# Side-chain changes at the interface between an antibody Fv and CyaY

The target was CyaY, an iron-sulfur cluster assembly protein from Gammaproteobacteria.

Target sequence: MEAQEFHAKADELFLAIEQWLETESDDIDFESQEGLLTIILPNTQRLIFSRQTSLGEIWLASPQGAYHFQYQNGAWRTRQDQLLLETLVAIVEAQANIRLDLTHFGK

Starting Fv: VH: QVQLQQWGAGLLKPSETLSLTCGVYGESLDDYFWSWVRQPPGKRLEWIGEIFPYGLTEYHPSLKSRVTISLDMSKNQFSLNLTSVTAADTAVYFCARIDWDSNRGLDPWGQGTLVTVSS VL: DIQMTQSPSFVSASVGDRVTITCRASQGIEKNLAWYQQKPGKAPKLVIYAASNLESGVPSRFSGSGSGTEFTLTISSLQPEDFATYYCQHNGLQPSFGQGTKLEIK

Predicted starting complex, target first:
């Protein structure tokens, strides 16, 4: 994936995640910096998305683990085929007991 | 090759501020995340905190009220300040790079600085 | 936060022996675990990352395995330079280290 295309896809993703989480809960905050998206949960735990342009990957750091996503077959996924959005749903539910509805993503 | 070298005062009295600096050579601070770790004599390694590009920080909850990690982009250095030290803060302090190629493994490390807080 | 517990705390072994060190996480961390080697007076050195991957330059006699809450570091045939203290670390946000396993020559 060319770097310009990677950034376009990553921009799309980060914006959609922010909009989706705002719709799903009033208790989630965000901080955006160049190449980083920080999600701040009600218990003050943080999730940090980071762009890795040289690899064409998006990395997620969470209290329980770190994940490496590449854009494959229309979605961001790990090499083990774990979808980014499903991973995020699981982490947010486990950390904050906030249920996210994937059918609302991108609307 | 990235190399980390660290410096700062090694002998403190109780209530003073610990201040250490880590110089980064061979890479820009922008390219990686950076961490401080300490090791009290004969004890396990303790993570202190980390700093992301553009100044975002994460700290160990037990140290959060006393610790500050900062970047100096013009000198390619990052620093640790720990206020109100006690004898319990006596340790070897290490800076390290958080390497995402190694799934956030710490590599490389600085040489370590023994900080002794007198009783 | 996630606590890491190593066992044993101490191993006495001879050159050529096979040694296994275990690390247990207080909750699931998938494969987000690193192993470090530390010699007296020195900084730790990364040996294994993501539970099972050898860091560049680490001899193939070192191996790691595990997922979830249970992890092992194995040295298949000890060499004199392997006598050190070994630490596991979960490396998500707010990482923590195990208490260490000191490996001494018998």
């Amino acid at each position: 994936m060319e770097a310009q295309e990677f950034h376009a896809k990553a921009d799309e993703l980060f914006l959609a995640i922010e909009q989706w989480l705002e719709t799903e809960s009033d208790d989630i905050d965000f901080e955006s910096q160049e190449g980083l998206l920080t999600i701040i949960l009600p218990n003050t735990q943080r999730l940090i998305f980071s762009r890795q342009t040289s690899l064409g990957e998006i990395w997620l750091a969470s209290p329980q683990g770190a994940y490496h996503f590449q854009y494959q077959n229309g979605a961001w996924r790990t090499r083990q085929d774990q979808l980014l959005l499903e991973t995020l749903v699981a982490i947010v539910e486990a950390q904050a007991n906030i249920r996210l509805d994937l059918t609302h993503f991108g609307k | 090759q990235v190399q980390l070298q660290q410096w700062g005062a090694g002998l403190l009295k109780p209530s003073e501020t610990l201040s250490l600096t880590c110089g980064v050579y061979g890479e820009s601070l922008d390219d990686y995340f950076w961490s401080w770790v300490r090791q009290p004599p004969g004890k396990r390694l303790e993570w202190i905190g980390e700093i992301f590009p553009y100044g975002l920080t994460e700290y160990h909850p037990s140290l959060k009220s006393r610790v500050t990690i900062s970047l100096d982009m013009s000198k390619n250095q990052f620093s640790l300040n720990l206020t109100s030290v006690t004898a319990a803060d006596t340790a070897v302090y290490f800076c390290a790079r958080i390497d995402w190629d190694s799934n956030r493994g710490l590599d490389p490390w600085g040489q370590g600085t023994l900080v002794t807080v007198s009783s | 936060d996630i606590q890491m517990t190593q066992s044993p705390s101490f191993v006495s072994a001879s050159v050529g022996d096979r040694v296994t060190i275990t690390c247990r996480a207080s909750q699931g961390i998938e494969k987000n675990l690193a192993w470090y080697q530390q010699k007296p007076g020195k900084a730790p050195k990364l040996v294994i990352y993501a539970a099972s991957n050898l860091e560049s330059g680490v001899p193939s006699r070192f191996s790691g395995s595990g997922s979830g809450t249970e992890f092992t570091l194995t040295i298949s045939s000890l060499q004199p330079e392997d006598f050190a203290t070994y630490y596991c670390q979960h490396n998500g946000l707010q990482p923590s280290f195990g208490q260490g396993t000191k490996l001494e020559i018998k």

The site spanned strands carrying Arg46, Ile48, Trp59, Ala61 and Ala66 to His68, together with the loop from Ser62 to Gly65. Numbering is sequential along each chain; binder residues are marked VH or VL, and unmarked residues belong to the target. All structures, and all gains, losses and ties reported here, were computed rather than measured.

1. The first step combined VH L56H, VH D101Y, VL Q27N and VL L93I. VH Leu56 had rested on Ile48, VH Asp101 had grazed Leu55 and Trp59, and VL Gln27 had lacked a stable partner. VL Leu93 had contacted Arg46, Ile48, Ala61 and Ser62, sharing a backbone hydrogen bond with the last. Predicted affinity increased over the starting design, and the variant became the running best. VH His56 hydrogen-bonded to Gln33 and lay against Leu36, VH Tyr101 met Trp59, and VL Asn27 approached Asn43 and Gln95. VL Ile93 exchanged Ser62 for Leu47. Aromatic packing and the new polar contact may have helped, but their effects were not separated.

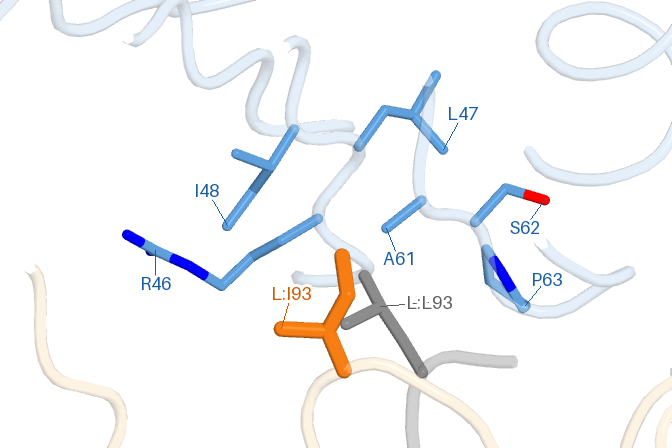
VL L93I near Arg46, Ile48, Ala61 and Ser62, with the old side chain gray, the new one orange and target residues blue. In every panel, a dashed line is a polar contact in that particular model; the discussion ignores those that don't recur across predictions.

2. VL G28L, H90L, G92Q and I93E were made together. The backbone of VL Gly28 had bonded to Gln95, VL His90 to the Pro63 backbone, and VL Gly92 had brushed Ser62, while VL Ile93 covered Arg46 to Ile48 and Ala61. The variant was predicted to bind far more loosely and was discarded. It could not be placed reliably. A carboxylate on a largely nonpolar patch and bulk in place of glycine were both plausible causes.

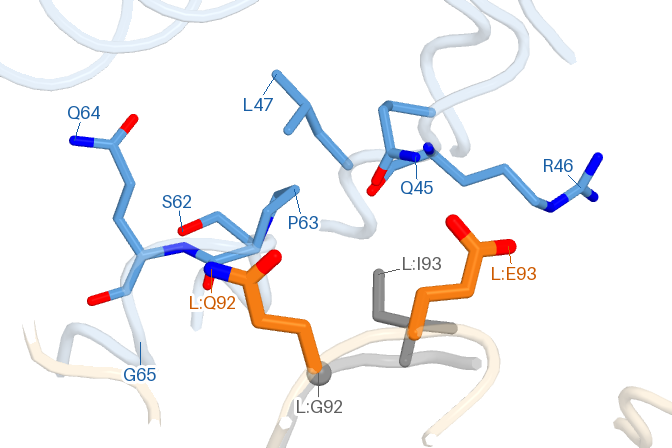
VL I93E and G92Q, overlaid on the earlier pose, near Arg46, Leu47, Ser62 and Pro63.

3. VL G92S alone altered the CDR-L3 glycine that lightly touched Ser62. Modelled engagement was severely impaired, and the glycine was kept. No dependable binding geometry emerged. That so small a side chain had this effect suggested either very little room or a backbone conformation that favors glycine.

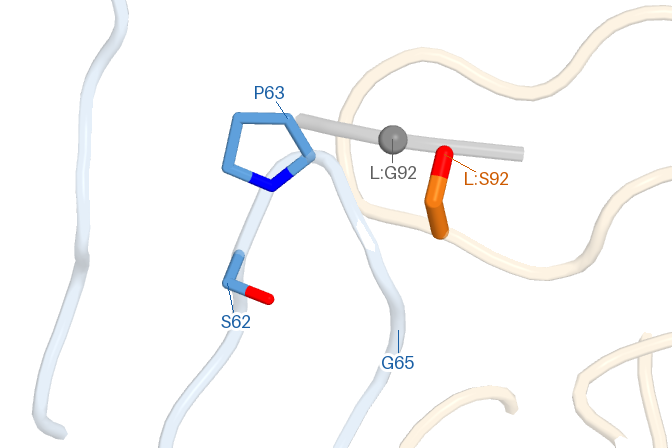
VL G92S beside Ser62, Pro63 and Gly65.

4. VH F52Y and H56S changed CDR-H2, where VH Phe52 lay against Leu36 and Ile48, and VH His56 bonded to Gln33 and touched Leu36. The model indicated greatly impaired binding, so neither was retained. The complex was too uncertain to interpret. Tyrosine may have brought a hydroxyl onto nonpolar surface, or serine may have fallen short of Gln33.

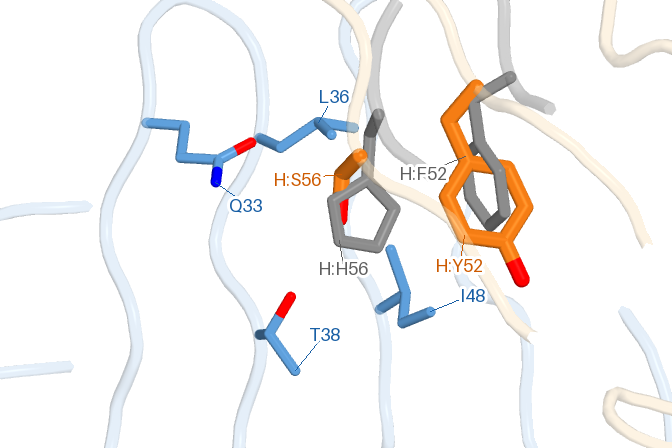
VH H56S and F52Y with Gln33, Leu36, Thr38 and Ile48.

5. This step joined VH D31G, G55L and Y101P with VL N27D. VH Asp31 and VH Gly55 had no persistent contacts, VH Tyr101 leaned on Trp59, and VL Asn27 skimmed Asn43 and Gln95. As a result of the changes, computed affinity fell sharply, and the set was dropped. No reliable pose was found. Proline removed an aromatic partner for Trp59 and may have distorted CDR-H3, although the other changes could also have contributed.

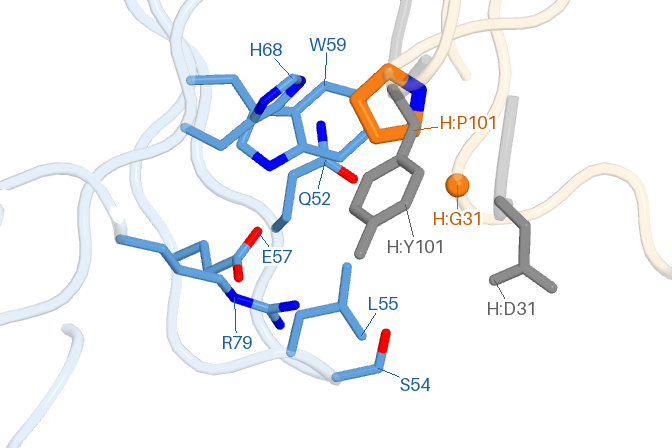
VH Y101P and D31G, overlaid on the earlier pose, near Gln52, Leu55, Trp59 and His68.

6. VL N32R replaced a CDR-L1 asparagine that hydrogen-bonded to the Pro63 backbone and fitted against Gln64 and Gly65. Relative to the running best, predicted affinity decreased steeply, and the asparagine stayed. The variant had no well-defined placement. Arginine can donate hydrogen bonds, but was probably too long for such a close approach to the target backbone.

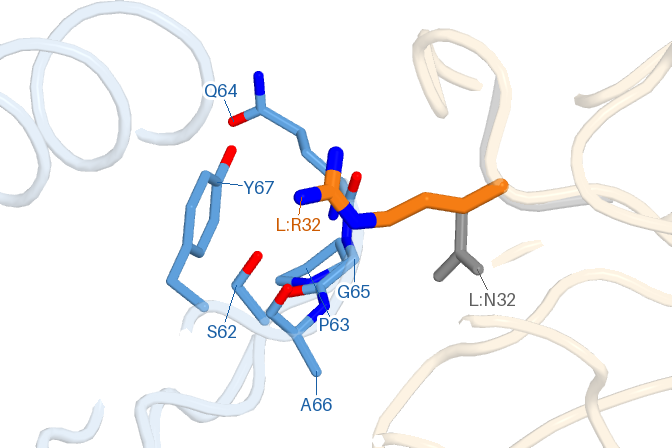
VL N32R, overlaid on the earlier pose, beside the stretch from Ser62 to Tyr67.

7. VL I93V shortened the CDR-L3 side chain lying on Arg46, Leu47, Ile48 and Ala61. With valine, the binder was expected to bind more tightly, and this became the running best. VL Val93 kept Arg46, Ile48 and Ala61 but left Leu47. No added contact explained the gain; a smaller branched side chain may simply have fitted with less strain.

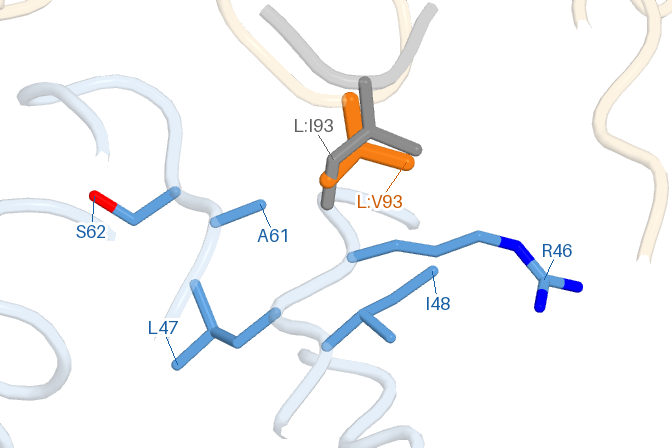
VL I93V among Arg46, Leu47, Ile48, Ala61 and Ser62.

8. VH E58D altered a glutamate that formed a salt bridge with Arg46 and lay against Ile48. Engagement was predicted to be strongly impaired, and glutamate was retained. VH Asp58 preserved the salt bridge but lost Ile48, and VH Trp100 lost its packing on Ala66, although VH His56 settled against Gln33. Charge alone thus seemed insufficient: glutamate's extra methylene probably let it serve both Arg46 and Ile48.

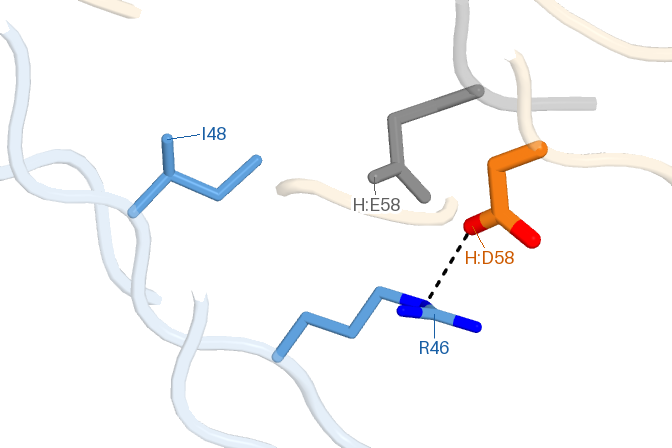
VH E58D with Arg46 and Ile48.

9. VH F33L was paired with VL H90V. VH Phe33 had rested on Trp59, while VL His90 by then only grazed Pro63. The model gave impaired binding, and the pair was set aside. VL Val90 still grazed Pro63, but VH Leu33 had no lasting contact, and the backbone bond from VH Trp100 to His68 disappeared. Lost aromatic packing on Trp59 was a plausible, though unisolated, cause.

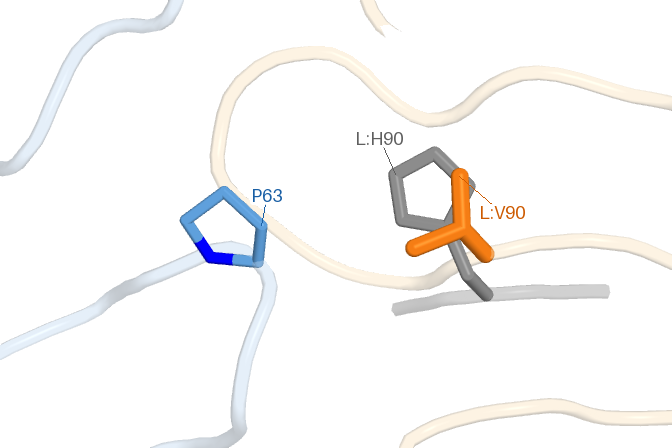
VL H90V beside Pro63.

10. VL G28A added a methyl group to a residue that bonded to Gln95 through its backbone. Predicted affinity held at about the same level, and the running best was unchanged. VL Ala28 kept the bond, and VL Asn27 also hydrogen-bonded to Gln95. A backbone-mediated contact could apparently accommodate a small side chain.

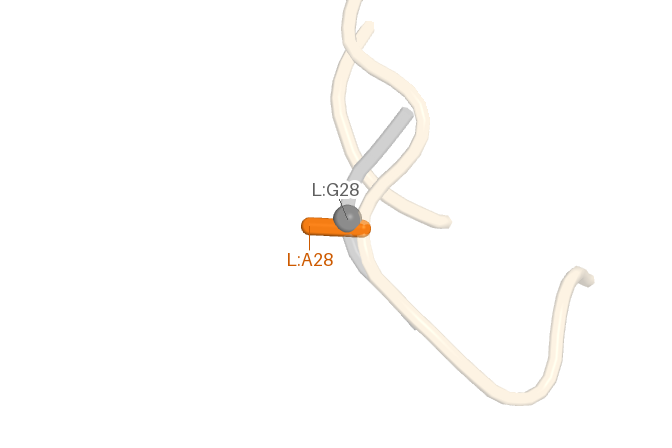
VL G28A, with no target residue near enough to be drawn.

11. VH W100P came with VL V93L. VH Trp100 had covered Ala61 and Ala66 and bonded to His68 through its backbone; VL Val93 had contacted Arg46, Ile48 and Ala61. Computed affinity decreased greatly against the running best, and both were rejected. The binder's position was left unresolved. Leucine had been compatible with the starting pose, so suspicion fell mainly on proline, which lacks both the broad ring and a backbone NH.

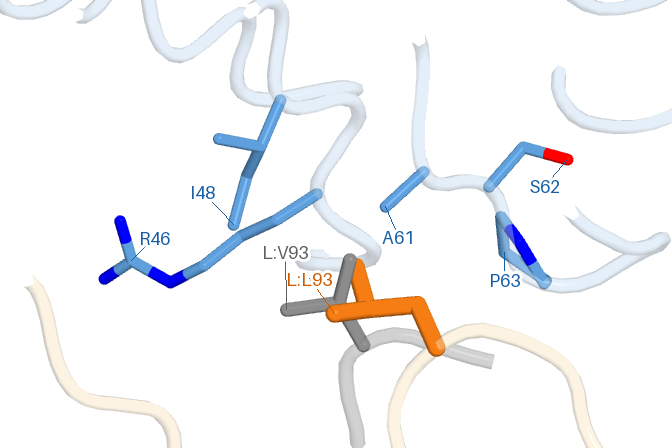
VL V93L near Arg46, Ile48, Ala61, Ser62 and Pro63.

12. VH F52L and VL I29L changed residues that rested on Ile48 and Pro63, respectively. The variant was predicted to bind more tightly and became the running best. VH Leu52 only brushed Ile48, and VL Leu29 remained on Pro63. VH Tyr54 gained packing on Gly35 and Leu36, and VL Asn27 a hydrogen bond to Gln95. The benefit may therefore have come through neighboring residues settling closer to the target.

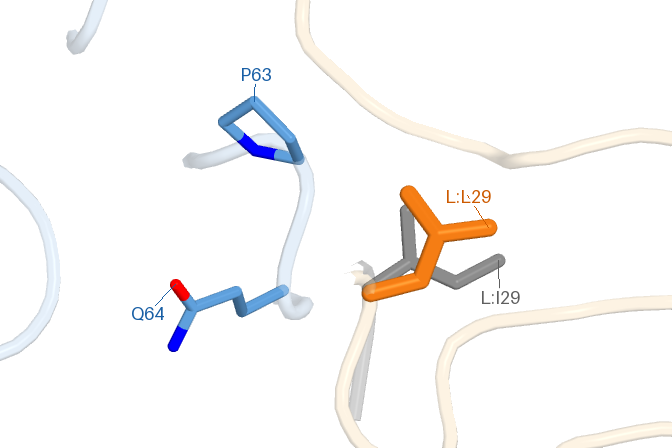
VL I29L beside Pro63 and Gln64.

13. VL N32M replaced the asparagine that bonded to the Pro63 backbone and lay along Pro63 to Gly65. Modelled engagement was heavily impaired, and methionine was not adopted. No trustworthy complex was obtained. Since both a charged and a nonpolar long side chain had fared poorly, the position appeared to favor a compact hydrogen-bonding group.

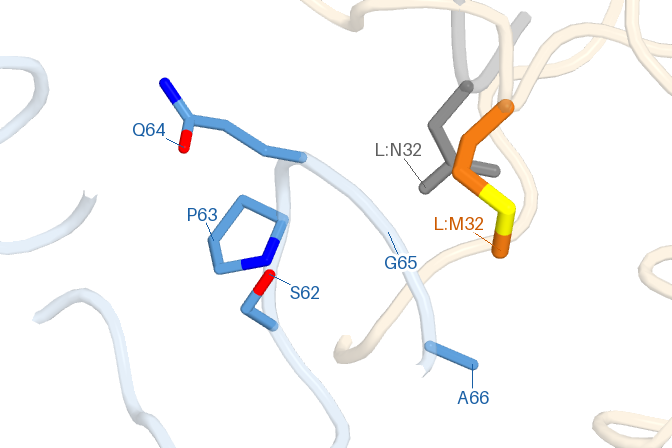
VL N32M alongside the stretch from Ser62 to Ala66.

14. VL L29I restored isoleucine in place of the leucine on Pro63, leaving VH Leu52 intact. The model reported weaker binding, and leucine stayed. VL Ile29 still reached Pro63, but VL Glu30 lost its bond to Tyr67, VL Asn32 its packing on Pro63, and VH Phe33 its contact with Trp59. This reversal isolated a benefit of VL Leu29, probably in positioning CDR-L1.

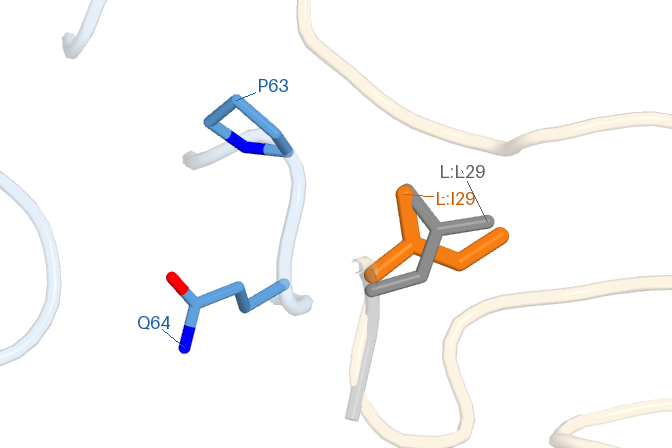
VL L29I beside Pro63 and Gln64.

15. VH L52P and E58D were combined with VL N32F and G92A. Previously, VH Leu52 had brushed Ile48, VH Glu58 had engaged Arg46 and Ile48, VL Asn32 had held Pro63 to Gly65, and VL Gly92 had skimmed Ser62 and Pro63. Predicted affinity dropped markedly, and the variant was discarded. The binder took a different pose, with VL Phe32 on Trp59, Ala61 and Ala66, VL Ala92 near Ala61 and Ser62, and VH Pro52 near Glu31 and Gln33. VH Asp58 still paired with Arg46. The new packing apparently did not compensate for the displaced contacts.

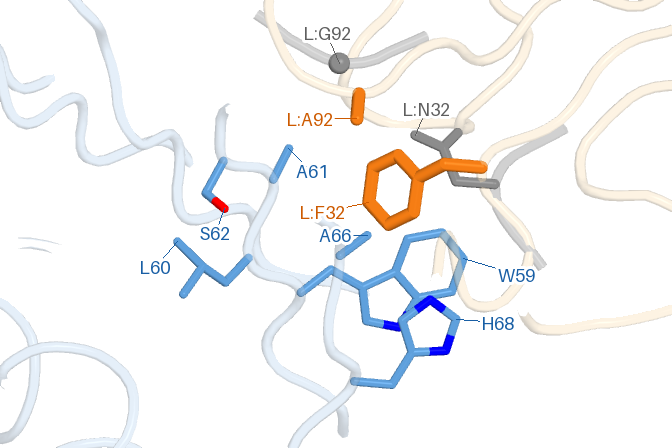
VL N32F and G92A near Trp59, Ala61, Ser62 and Ala66, with the old binder overlaid on the new pose.

16. VH H56Y and Y101R accompanied VL G28R and N32M. The original residues had engaged, in that order, Gln33 and Leu36, Trp59, Gln95, and Pro63 to Gly65. Affinity was computed to be far below that of the running best, which was kept. No credible arrangement emerged. VL N32M had been sufficient for such a result in step 13, so little could be inferred about the other changes.

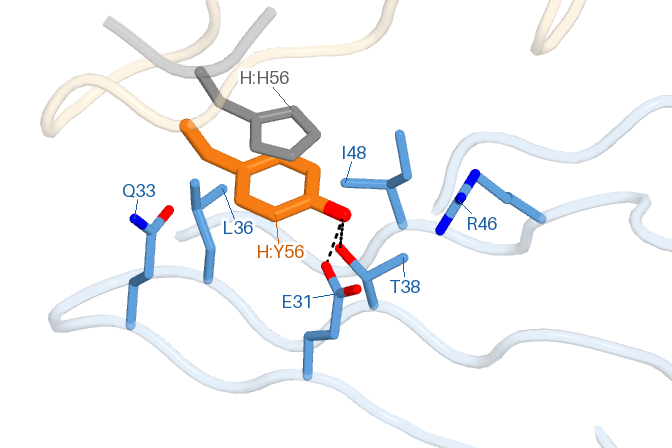
VH H56Y near Glu31, Gln33, Leu36 and Thr38.

17. VH Y101W enlarged the CDR-H3 ring resting on Trp59. The binder was expected to bind more loosely, and tyrosine was retained. VH Trp101 spread over Ser50, Trp59, Leu60 and Ala61 and bonded to His68 through its backbone, while VH Trp100 reached Ile48. However, VH Phe33 left Trp59, and VH Tyr54 left Gly35 and Leu36. The larger ring seemed to win its contacts at the expense of other loops.

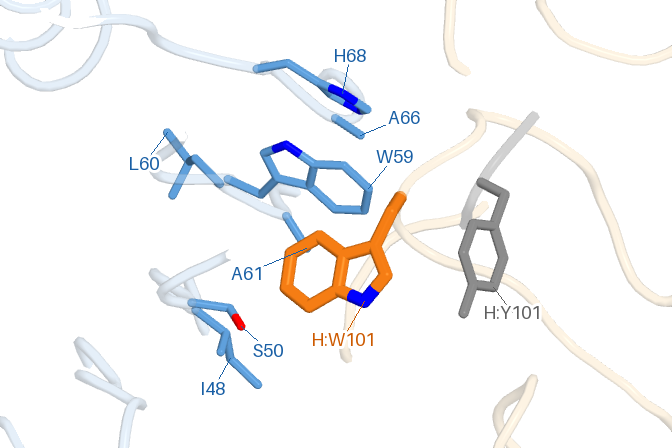
VH Y101W near Ser50, Trp59, Ala61 and His68, with the old binder overlaid on the new pose.

18. VH Y54N, E58N and Y101D were made with VL E30G. VH Tyr54 had lain on Gly35 and Leu36 and bonded to the Arg51 backbone, VH Glu58 had engaged Arg46 and Ile48, VH Tyr101 had met Trp59, and VL Glu30 had bonded to Gln64 and Tyr67. Predicted engagement was greatly impaired, and the changes were dropped. VH Asn54, VH Asn58 and VL Gly30 kept only faint contacts with Gly35, Ile48 and Gln64, respectively, and VL Leu29 left Pro63. VH Asp101 bonded to His68, which presumably could not offset the lost salt bridge, packing and hydrogen bonds.

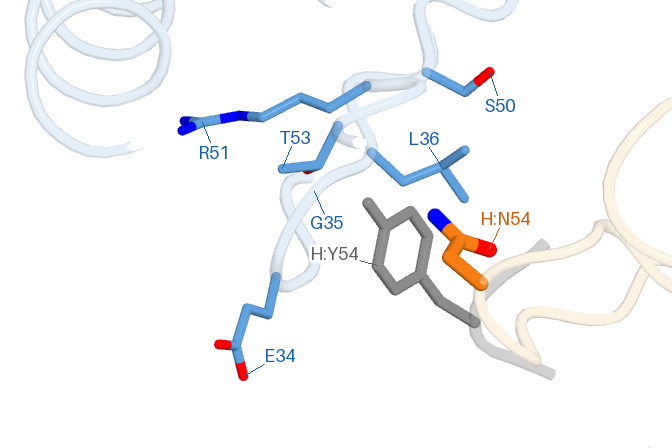
VH Y54N near Glu34, Gly35, Leu36 and Arg51.

The best design overall was that of step 12, carrying VH F52L, L56H and D101Y and VL Q27N, I29L and L93V. It was predicted to bind far better than the starting Fv, with a confidently modelled interface.

Final Fv: VH: QVQLQQWGAGLLKPSETLSLTCGVYGESLDDYFWSWVRQPPGKRLEWIGEILPYGHTEYHPSLKSRVTISLDMSKNQFSLNLTSVTAADTAVYFCARIDWYSNRGLDPWGQGTLVTVSS VL: DIQMTQSPSFVSASVGDRVTITCRASNGLEKNLAWYQQKPGKAPKLVIYAASNLESGVPSRFSGSGSGTEFTLTISSLQPEDFATYYCQHNGVQPSFGQGTKLEIK

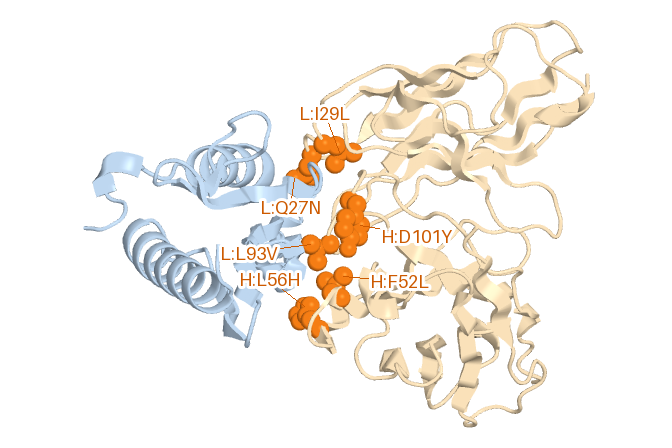
The final complex, with the target pale blue, the binder pale orange and side chains that differ from the start shown as orange spheres.

On the target's strands, the predictions favored a small branched hydrophobe, valine, at VL 93 against Arg46, Ile48 and Ala61, and the full length of glutamate at VH 58 to reach both Arg46 and Ile48. The best model placed VH Phe33 and VH Tyr101 on Trp59, VH Trp100 over Ala61 and Ala66, and VH Tyr54 and VH His56 around Leu36, with the histidine bonding to Gln33. Support for most of these aromatic residues came from combined changes and was less certain.

Along Ser62 to Gly65, the predictions favored a close fit: glycine at VL 92, a compact amide at VL 32 and leucine at VL 29, with VL Glu30 supplying hydrogen bonds to Gln64 and Tyr67. VL 28 accepted glycine or alanine. They disfavored adding a side chain at VL 92, lengthening VL 32, shortening VH 58 and enlarging VH 101 to tryptophan, and every variant that introduced proline into a heavy-chain loop fared poorly.